# Minibinder design against a GAF domain-containing protein

The target was a GAF domain-containing protein from Herbihabitans rhizosphaerae.

Target sequence: MLASRAAEFLEVTAAAVIATGETATVELAVGSSEAARLTALLQVRYSEGPGIEAFDRGAPVTCSDLADAPERWATFAPTAREFDYSAAHAFPMRLREQKVGALLAFDNRPGELTASMTELGGALATAATLGLLHHRALRGQAATAEQLKGTLSSKIRIEQAKGVLAERMQTTVDDAFATLRERARQQNLMLLDAAEAVLSDEIEPPDQR

Starting binder sequence: PSFFASILDASNSNERKRELIDFLRQVLGDVAADSDLIDDEDEKEEFVKLVDFIKSLERSIEENDEERRR

A model of the two together, with the target as the first chain:
Amino acid sequence: MLASRAAEFLEVTAAAVIATGETATVELAVGSSEAARLTALLQVRYSEGPGIEAFDRGAPVTCSDLADAPERWATFAPTAREFDYSAAHAFPMRLREQKVGALLAFDNRPGELTASMTELGGALATAATLGLLHHRALRGQAATAEQLKGTLSSKIRIEQAKGVLAERMQTTVDDAFATLRERARQQNLMLLDAAEAVLSDEIEPPDQR
Amino acid sequence: PSFFASILDASNSNERKRELIDFLRQVLGDVAADSDLIDDEDEKEEFVKLVDFIKSLERSIEENDEERRR
Repeated sequence: MLASRAAEFLEVTAAAVIATGETATVELAVGSSEAARLTALLQVRYSEGPGIEAFDRGAPVTCSDLADAPERWATFAPTAREFDYSAAHAFPMRLREQKVGALLAFDNRPGELTASMTELGGALATAATLGLLHHRALRGQAATAEQLKGTLSSKIRIEQAKGVLAERMQTTVDDAFATLRERARQQNLMLLDAAEAVLSDEIEPPDQR
Repeated sequence: PSFFASILDASNSNERKRELIDFLRQVLGDVAADSDLIDDEDEKEEFVKLVDFIKSLERSIEENDEERRR
């Protein structure tokens, strides 16, 4: 959502965000399109490109014409041009000393950013920084609480489902568990959801064919 | 020449500025709803910078509206 809105407001072809993961190194890429995401991910994989430079320097990095960039970015520039990007601009995402990532803008036309668009890119990068840090905090807190609660609750329900399924199938608990896992995988369900279906099922358990 | 004048400077850009303000306010609202996350001084500073940017957009809209009313 943020990347797509950034592309709209900056009036560029596409936008992307690269960001640190749990470490201080850039590990993640999202984009307004799959092409933008892959172009950003390339920078992460090869530690090369305008996003990486903006992240490292803590300052905007721009290239008004990627045709002129192969010596600077031997891998990124030709690949970005294969996606029809002719210009790339990067805005650092940081809190003073803390480097968070970079906001990227890719345009299919060569050109420099105006002062107004540079100011806008900076504001969008600030918004992305705040949004990303608070999203991480919410995910971390929710994941931790849900993991603890879910592990205890899920273990109890899964063990109950294994016992019910083993009795109905006249098999071992281990075989019943293998069946439960395979059913969850085939139906793209969480293991707990499959267990709940067995426990709530007023009909025969799934056939083992 | 000013071929590449910012959309922020054109008269129809007030609608775009209002859209941008609405988007930035949504981001600030989501952040402010998790008030424990704003206690960090560096995050508070960035929050204030974004508020100030929104205010500058609002002033630009008012200035353009006054000129158009003439």

All structures and binding outcomes described here were computed rather than measured.

Variant 1. The starting design, as the first template, was mutated from R to Y at position 16 and F to H at position 53. R16 had grazed target E8, F9 and E11, while F53 lay against target E119, L120 and A123. Predicted affinity fell sharply, and the template was kept. No reliable complex was modelled, but polar histidine may have suited that largely nonpolar patch poorly.

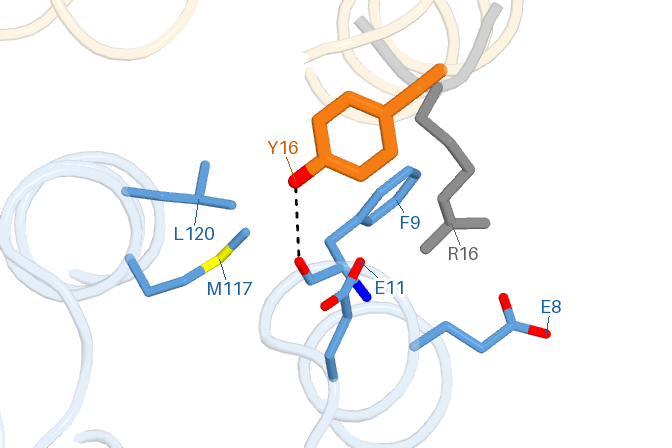
R to Y at position 16 near target E8, F9 and E11, with the old side chain gray, the new one orange and target residues blue. Each close-up shows one of several predicted models, with close polar atoms joined by dashes; the description keeps to bonds found in a majority of the models.

Variant 2. The mutations were I to Y at position 7, which had brushed target F9, and L to F at position 50, which had rested on target A123, T126 and A127. Predicted binding was greatly reduced. The binder's placement was uncertain, though a rigid ring at position 50 may have crowded the target helix.

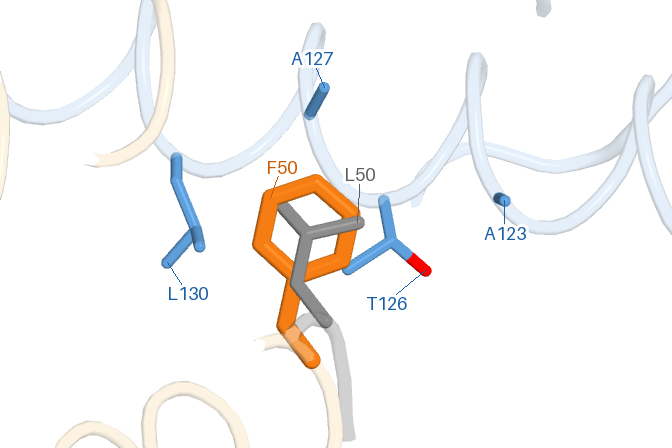
L to F at position 50, overlaid on the template's pose, with target A123, T126 and A127.

Variant 3. This variant combined E to A at position 19 with S to A at position 60. E19 had only skimmed target R5 and F9, and S60 had no consistent contact. It was far inferior by the score and gave no dependable pose. Such sparse contacts did not explain the loss.

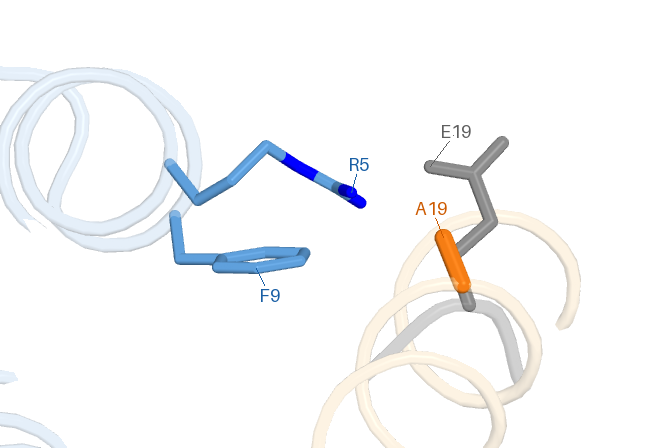
E to A at position 19, with target R5 and F9.

Variant 4. The binder went from V to I at position 31 and F to N at position 47. V31 had leaned on target L130, which F47 just reached. Predicted affinity fell, and the model did not settle on an interface. Asparagine may have weakened the hydrophobic packing around target L130 or within the binder.

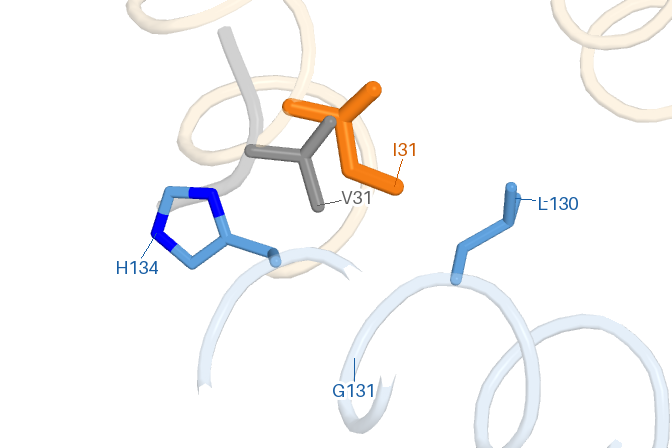
V to I at position 31, with target L130, G131 and H134.

Variant 5. Here the mutations were D to P at position 34, a loop residue that had grazed target H134, and L to A at position 50, opposite target A123, T126 and A127. Predicted binding was reduced, with no trustworthy pose. Alanine could have left a gap, or proline could have distorted the loop.

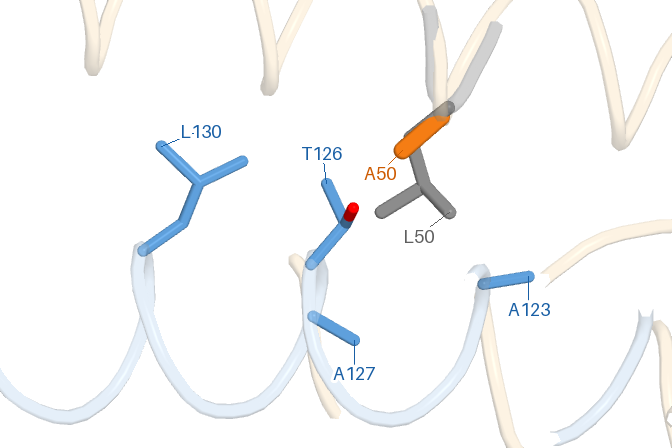
L to A at position 50, overlaid on the template's pose, with target A123, T126 and A127.

Variant 6. The pair was L to M at position 20 and D to N at position 42. L20 had sat against target F9 and L120, while D42 touched target L95 and formed a salt bridge with target R96. A large drop in predicted affinity followed. The complex was unresolved, but neutral asparagine could not have kept that charge pair.

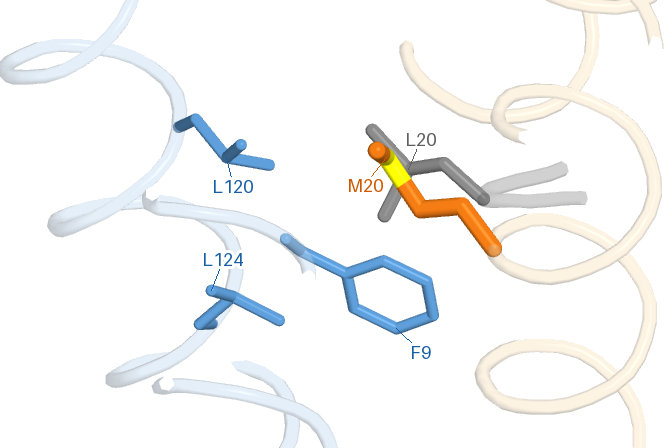
L to M at position 20, with target F9, L120 and L124.

Variant 7. Mutations of V to T at position 31 and D to W at position 42 replaced the binder's contacts with target L130 and with target L95 and R96, respectively. The variant was inferior by the score and could not be placed reliably. A hydroxyl beside a leucine and the loss of the acid facing an arginine were both plausible costs.

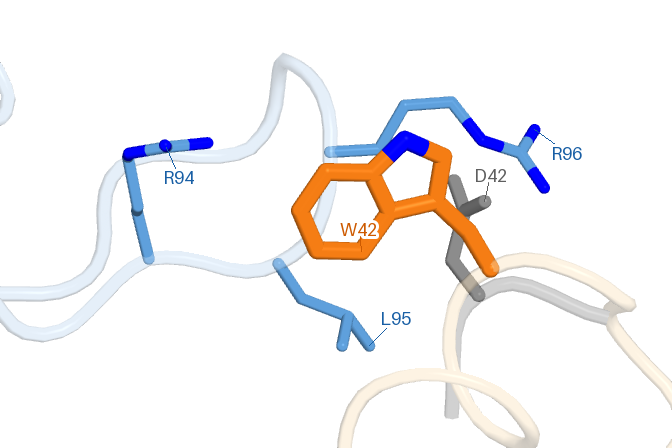
D to W at position 42, with target R94, L95 and R96.

Variant 8. R to N at position 16 was combined with L to M at position 50. R16 had lightly touched target E8, F9 and E11, and L50 had covered target A123, T126 and A127. Predicted binding was much reduced, leaving the pose in doubt. Both replacements of R16 had removed a positive charge near two target glutamates, which may have mattered, though neither was tested alone.

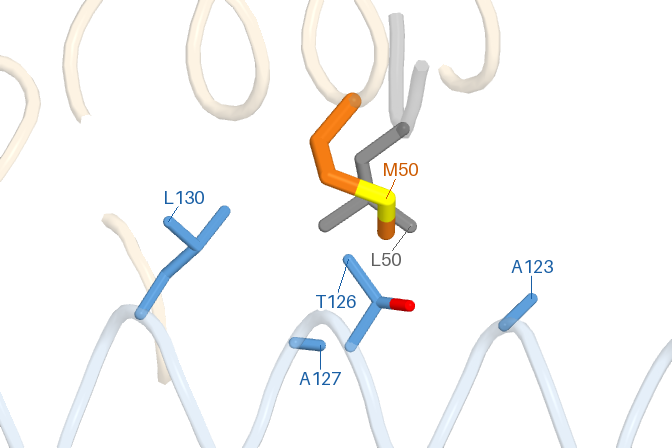
L to M at position 50, with target A123, T126 and A127.

Variant 9. The mutations were S to Q at position 6, which had brushed target T114, S116 and M117, and E to D at position 43, which had lain against target L95. Predicted affinity fell steeply, and no clear binding mode emerged. Aspartate offered less hydrocarbon to the leucine and favors helices less, either of which might have contributed.

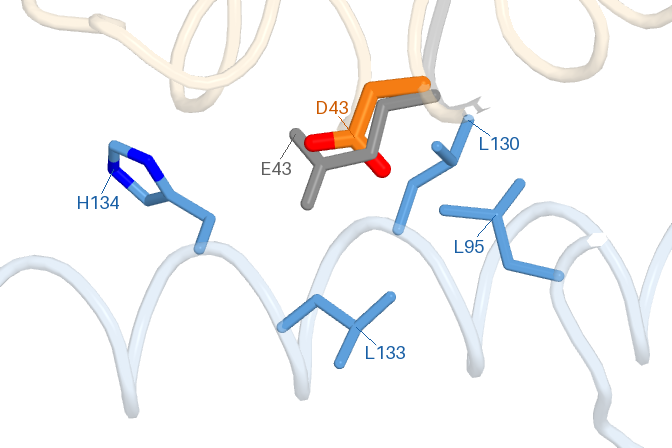
E to D at position 43, with target L95, L130 and L133.

Variant 10. This variant carried L to I at position 20, facing target F9 and L120, and L to V at position 50, facing target A123, T126 and A127. Predicted binding was essentially unchanged, so the template stayed. I20 kept both partners, whereas V50 held only T126. Binder R16 gained contact with target F9 and binder F23 with target L124, but binder E46 lost its hydrogen bond to target T126. Branched aliphatic side chains seemed tolerated at both sites, with gains perhaps offsetting losses.

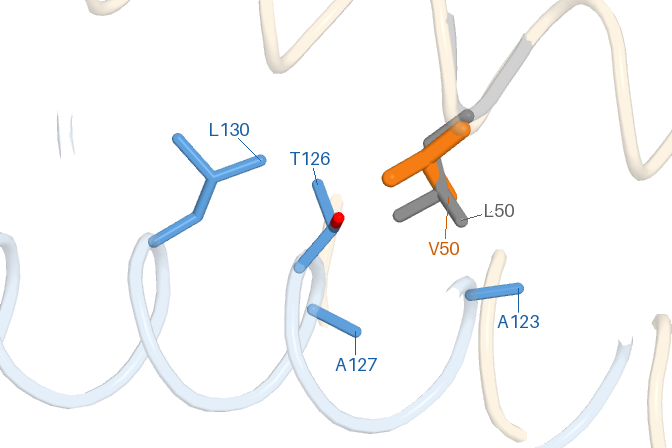
L to V at position 50, with target A123, T126 and A127.

Variant 11. The binder was changed from D to K at position 42, the partner of target L95 and R96, and F to W at position 53, over target E119, L120 and A123. By the score it was far inferior. Without a credible pose the cause was uncertain, but lysine would be expected to repel the arginine, and tryptophan may have been too large.

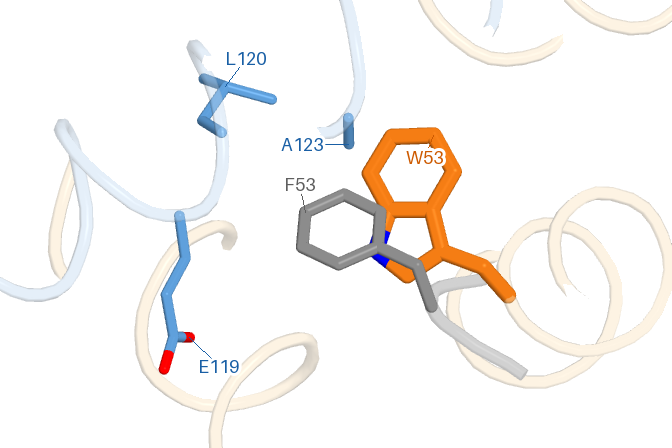
F to W at position 53, with target E119, L120 and A123.

Variant 12. I to V at position 38, which had no lasting target contact, accompanied L to R at position 50, which had met target A123, T126 and A127. Predicted affinity dropped heavily, and the binder found no convincing position. A long, charged side chain was probably a poor match for those small, uncharged residues.

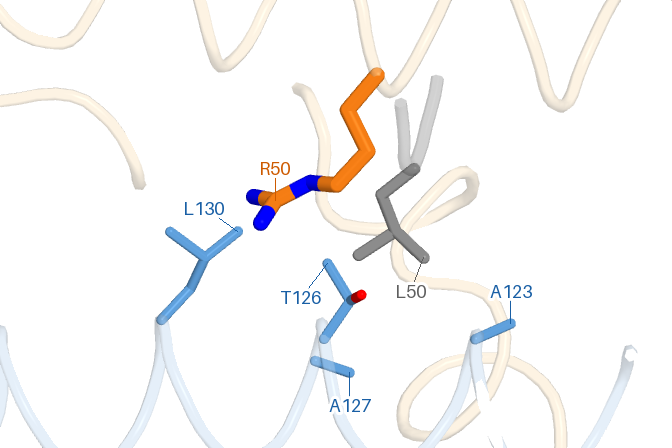
L to R at position 50, overlaid on the template's pose, with target A123, T126 and A127.

Variant 13. The mutations were L to F at position 20 and F to V at position 23. L20 had contacted target F9 and L120, and F23 had spanned target L2, R5 and F9. Predicted binding was severely reduced, with no dependable complex. Moving the ring one helical turn may have crowded the first site and underfilled the second.

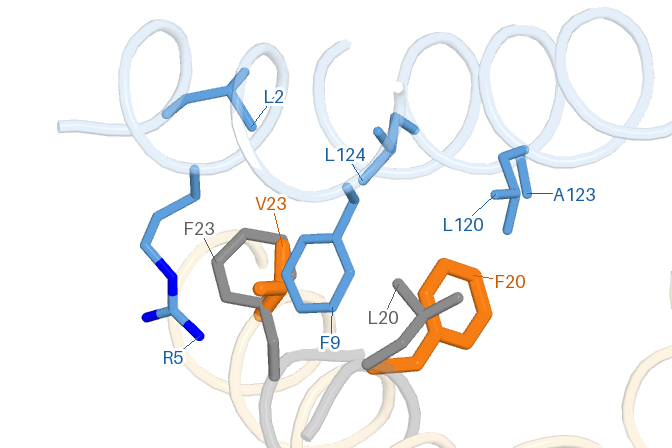
L to F at position 20 and F to V at position 23, with target L2, R5, F9 and L120.

Variant 14. S to L at position 6 was paired with E to I at position 46. S6 had skimmed target T114, S116 and M117, while E46 touched target L95, T126 and L130 and hydrogen-bonded to T126. Predicted affinity fell, and the pose was unreliable. Isoleucine could not form that bond, and its branch near the backbone may have fitted too poorly to compensate.

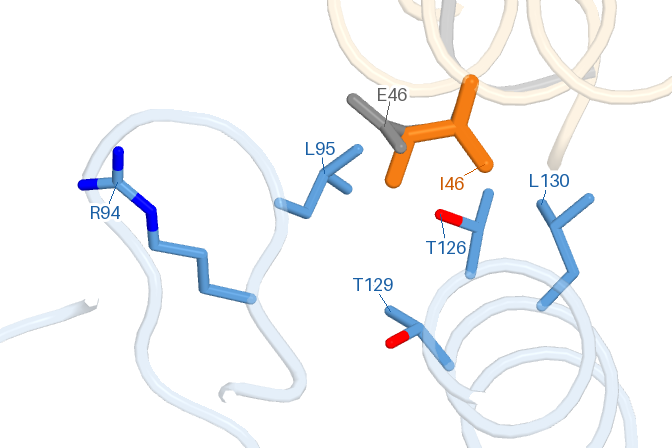
E to I at position 46, with target L95, T126 and L130.

Variant 15. The binder went from E to Q at position 43, beside target L95, and E to D at position 46, which had met target L95, T126 and L130. The result was inferior by the score, without a well-defined interface. The shorter aspartate may have missed T126 while keeping a charge near the leucines.

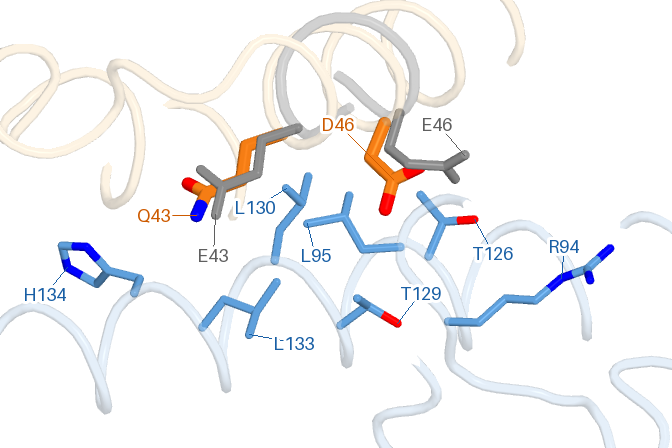
E to Q at position 43 and E to D at position 46, with target L95, T126 and L130.

Variant 16. The mutations were D to N at position 34, which had grazed target H134, and E to L at position 46, which had touched target L95 and L130 and hydrogen-bonded to target T126. Predicted binding was improved, and this variant became the template. N34 made fuller contact with H134, and L46 kept all three neighbors while adding target T129. Leucine probably filled this mostly nonpolar site well enough to outweigh the lost bond, although either mutation could have supplied the gain.

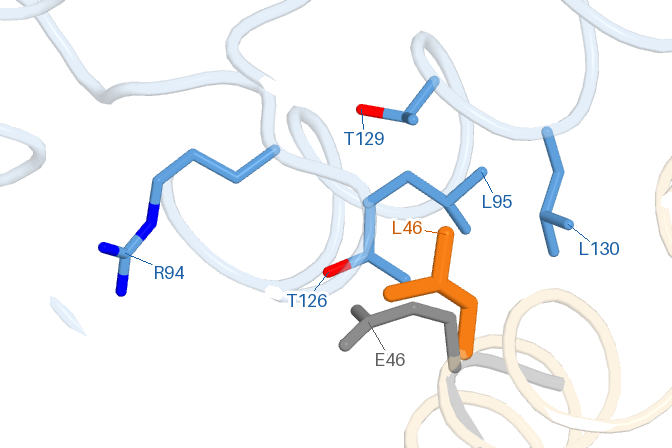
E to L at position 46, with target L95, T126, T129 and L130.

Variant 17. The new template was mutated from I to F at position 7 and E to I at position 43. In it, I7 had lain against target F9 and L120, while E43 only brushed target L95 and L130. Predicted affinity rose sharply, and both mutations were kept. I43 nestled against target L95 and L133, whereas F7 made no consistent target contact. Binder D30 picked up target H134 as V31 and N34 lost it. Replacing a charge with a hydrophobic side chain among the leucines was the likelier cause, though an indirect effect of F7 could not be excluded.

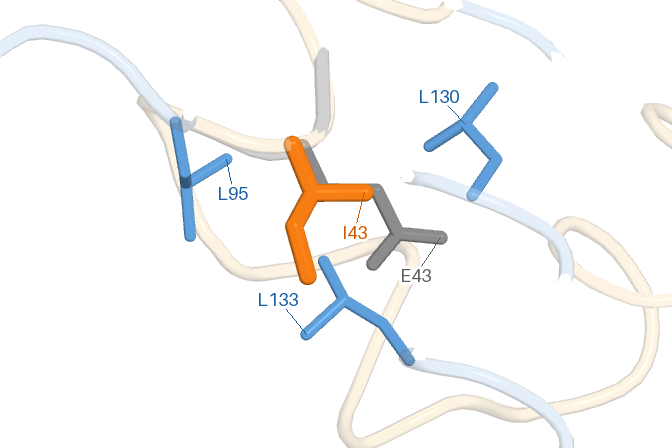
E to I at position 43, with target L95, L130 and L133.

Variant 17 was the best design overall, far superior to the start by the score and with a confidently modelled interface. It carried F7, N34, I43 and L46.

Final binder sequence: PSFFASFLDASNSNERKRELIDFLRQVLGDVAANSDLIDDEDIKELFVKLVDFIKSLERSIEENDEERRR

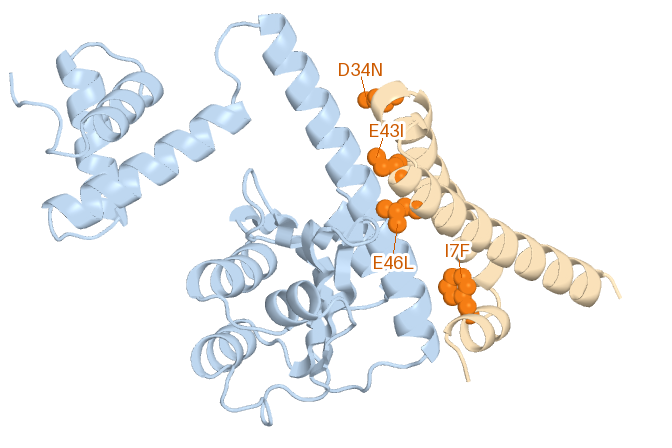
The final complex, with the target pale blue, the binder pale orange and side chains that differ from the start as orange spheres.

The predictions favored a broad hydrophobic face with charge pairs at its edges. On the binder's fourth helix, they favored I43 and L46 against the target patch of L95, T126, T129, L130 and L133. Further along, position 50 suited leucine, or possibly valine, over target A123, T126 and A127, and F53 covered target L120 and A123. On the second helix, leucine or isoleucine at position 20 and the ring of F23 flanked target F9, while V27 and V31 met target A127 and L130. At the rim, binder D42 and E45 paired with target R96, binder R16 paired with target E11, and binder D30 and L37 met target H134.

The predictions disfavored variants that removed the acid at position 42, replaced R16, F23, V31 or F53, or put F, A, M or R at position 50. Aspartate at position 43 or 46 also appeared only in inferior variants, as did isoleucine at 46, so shape probably mattered alongside hydrophobicity. Every variant carried two mutations, which left these single-position preferences as inferences.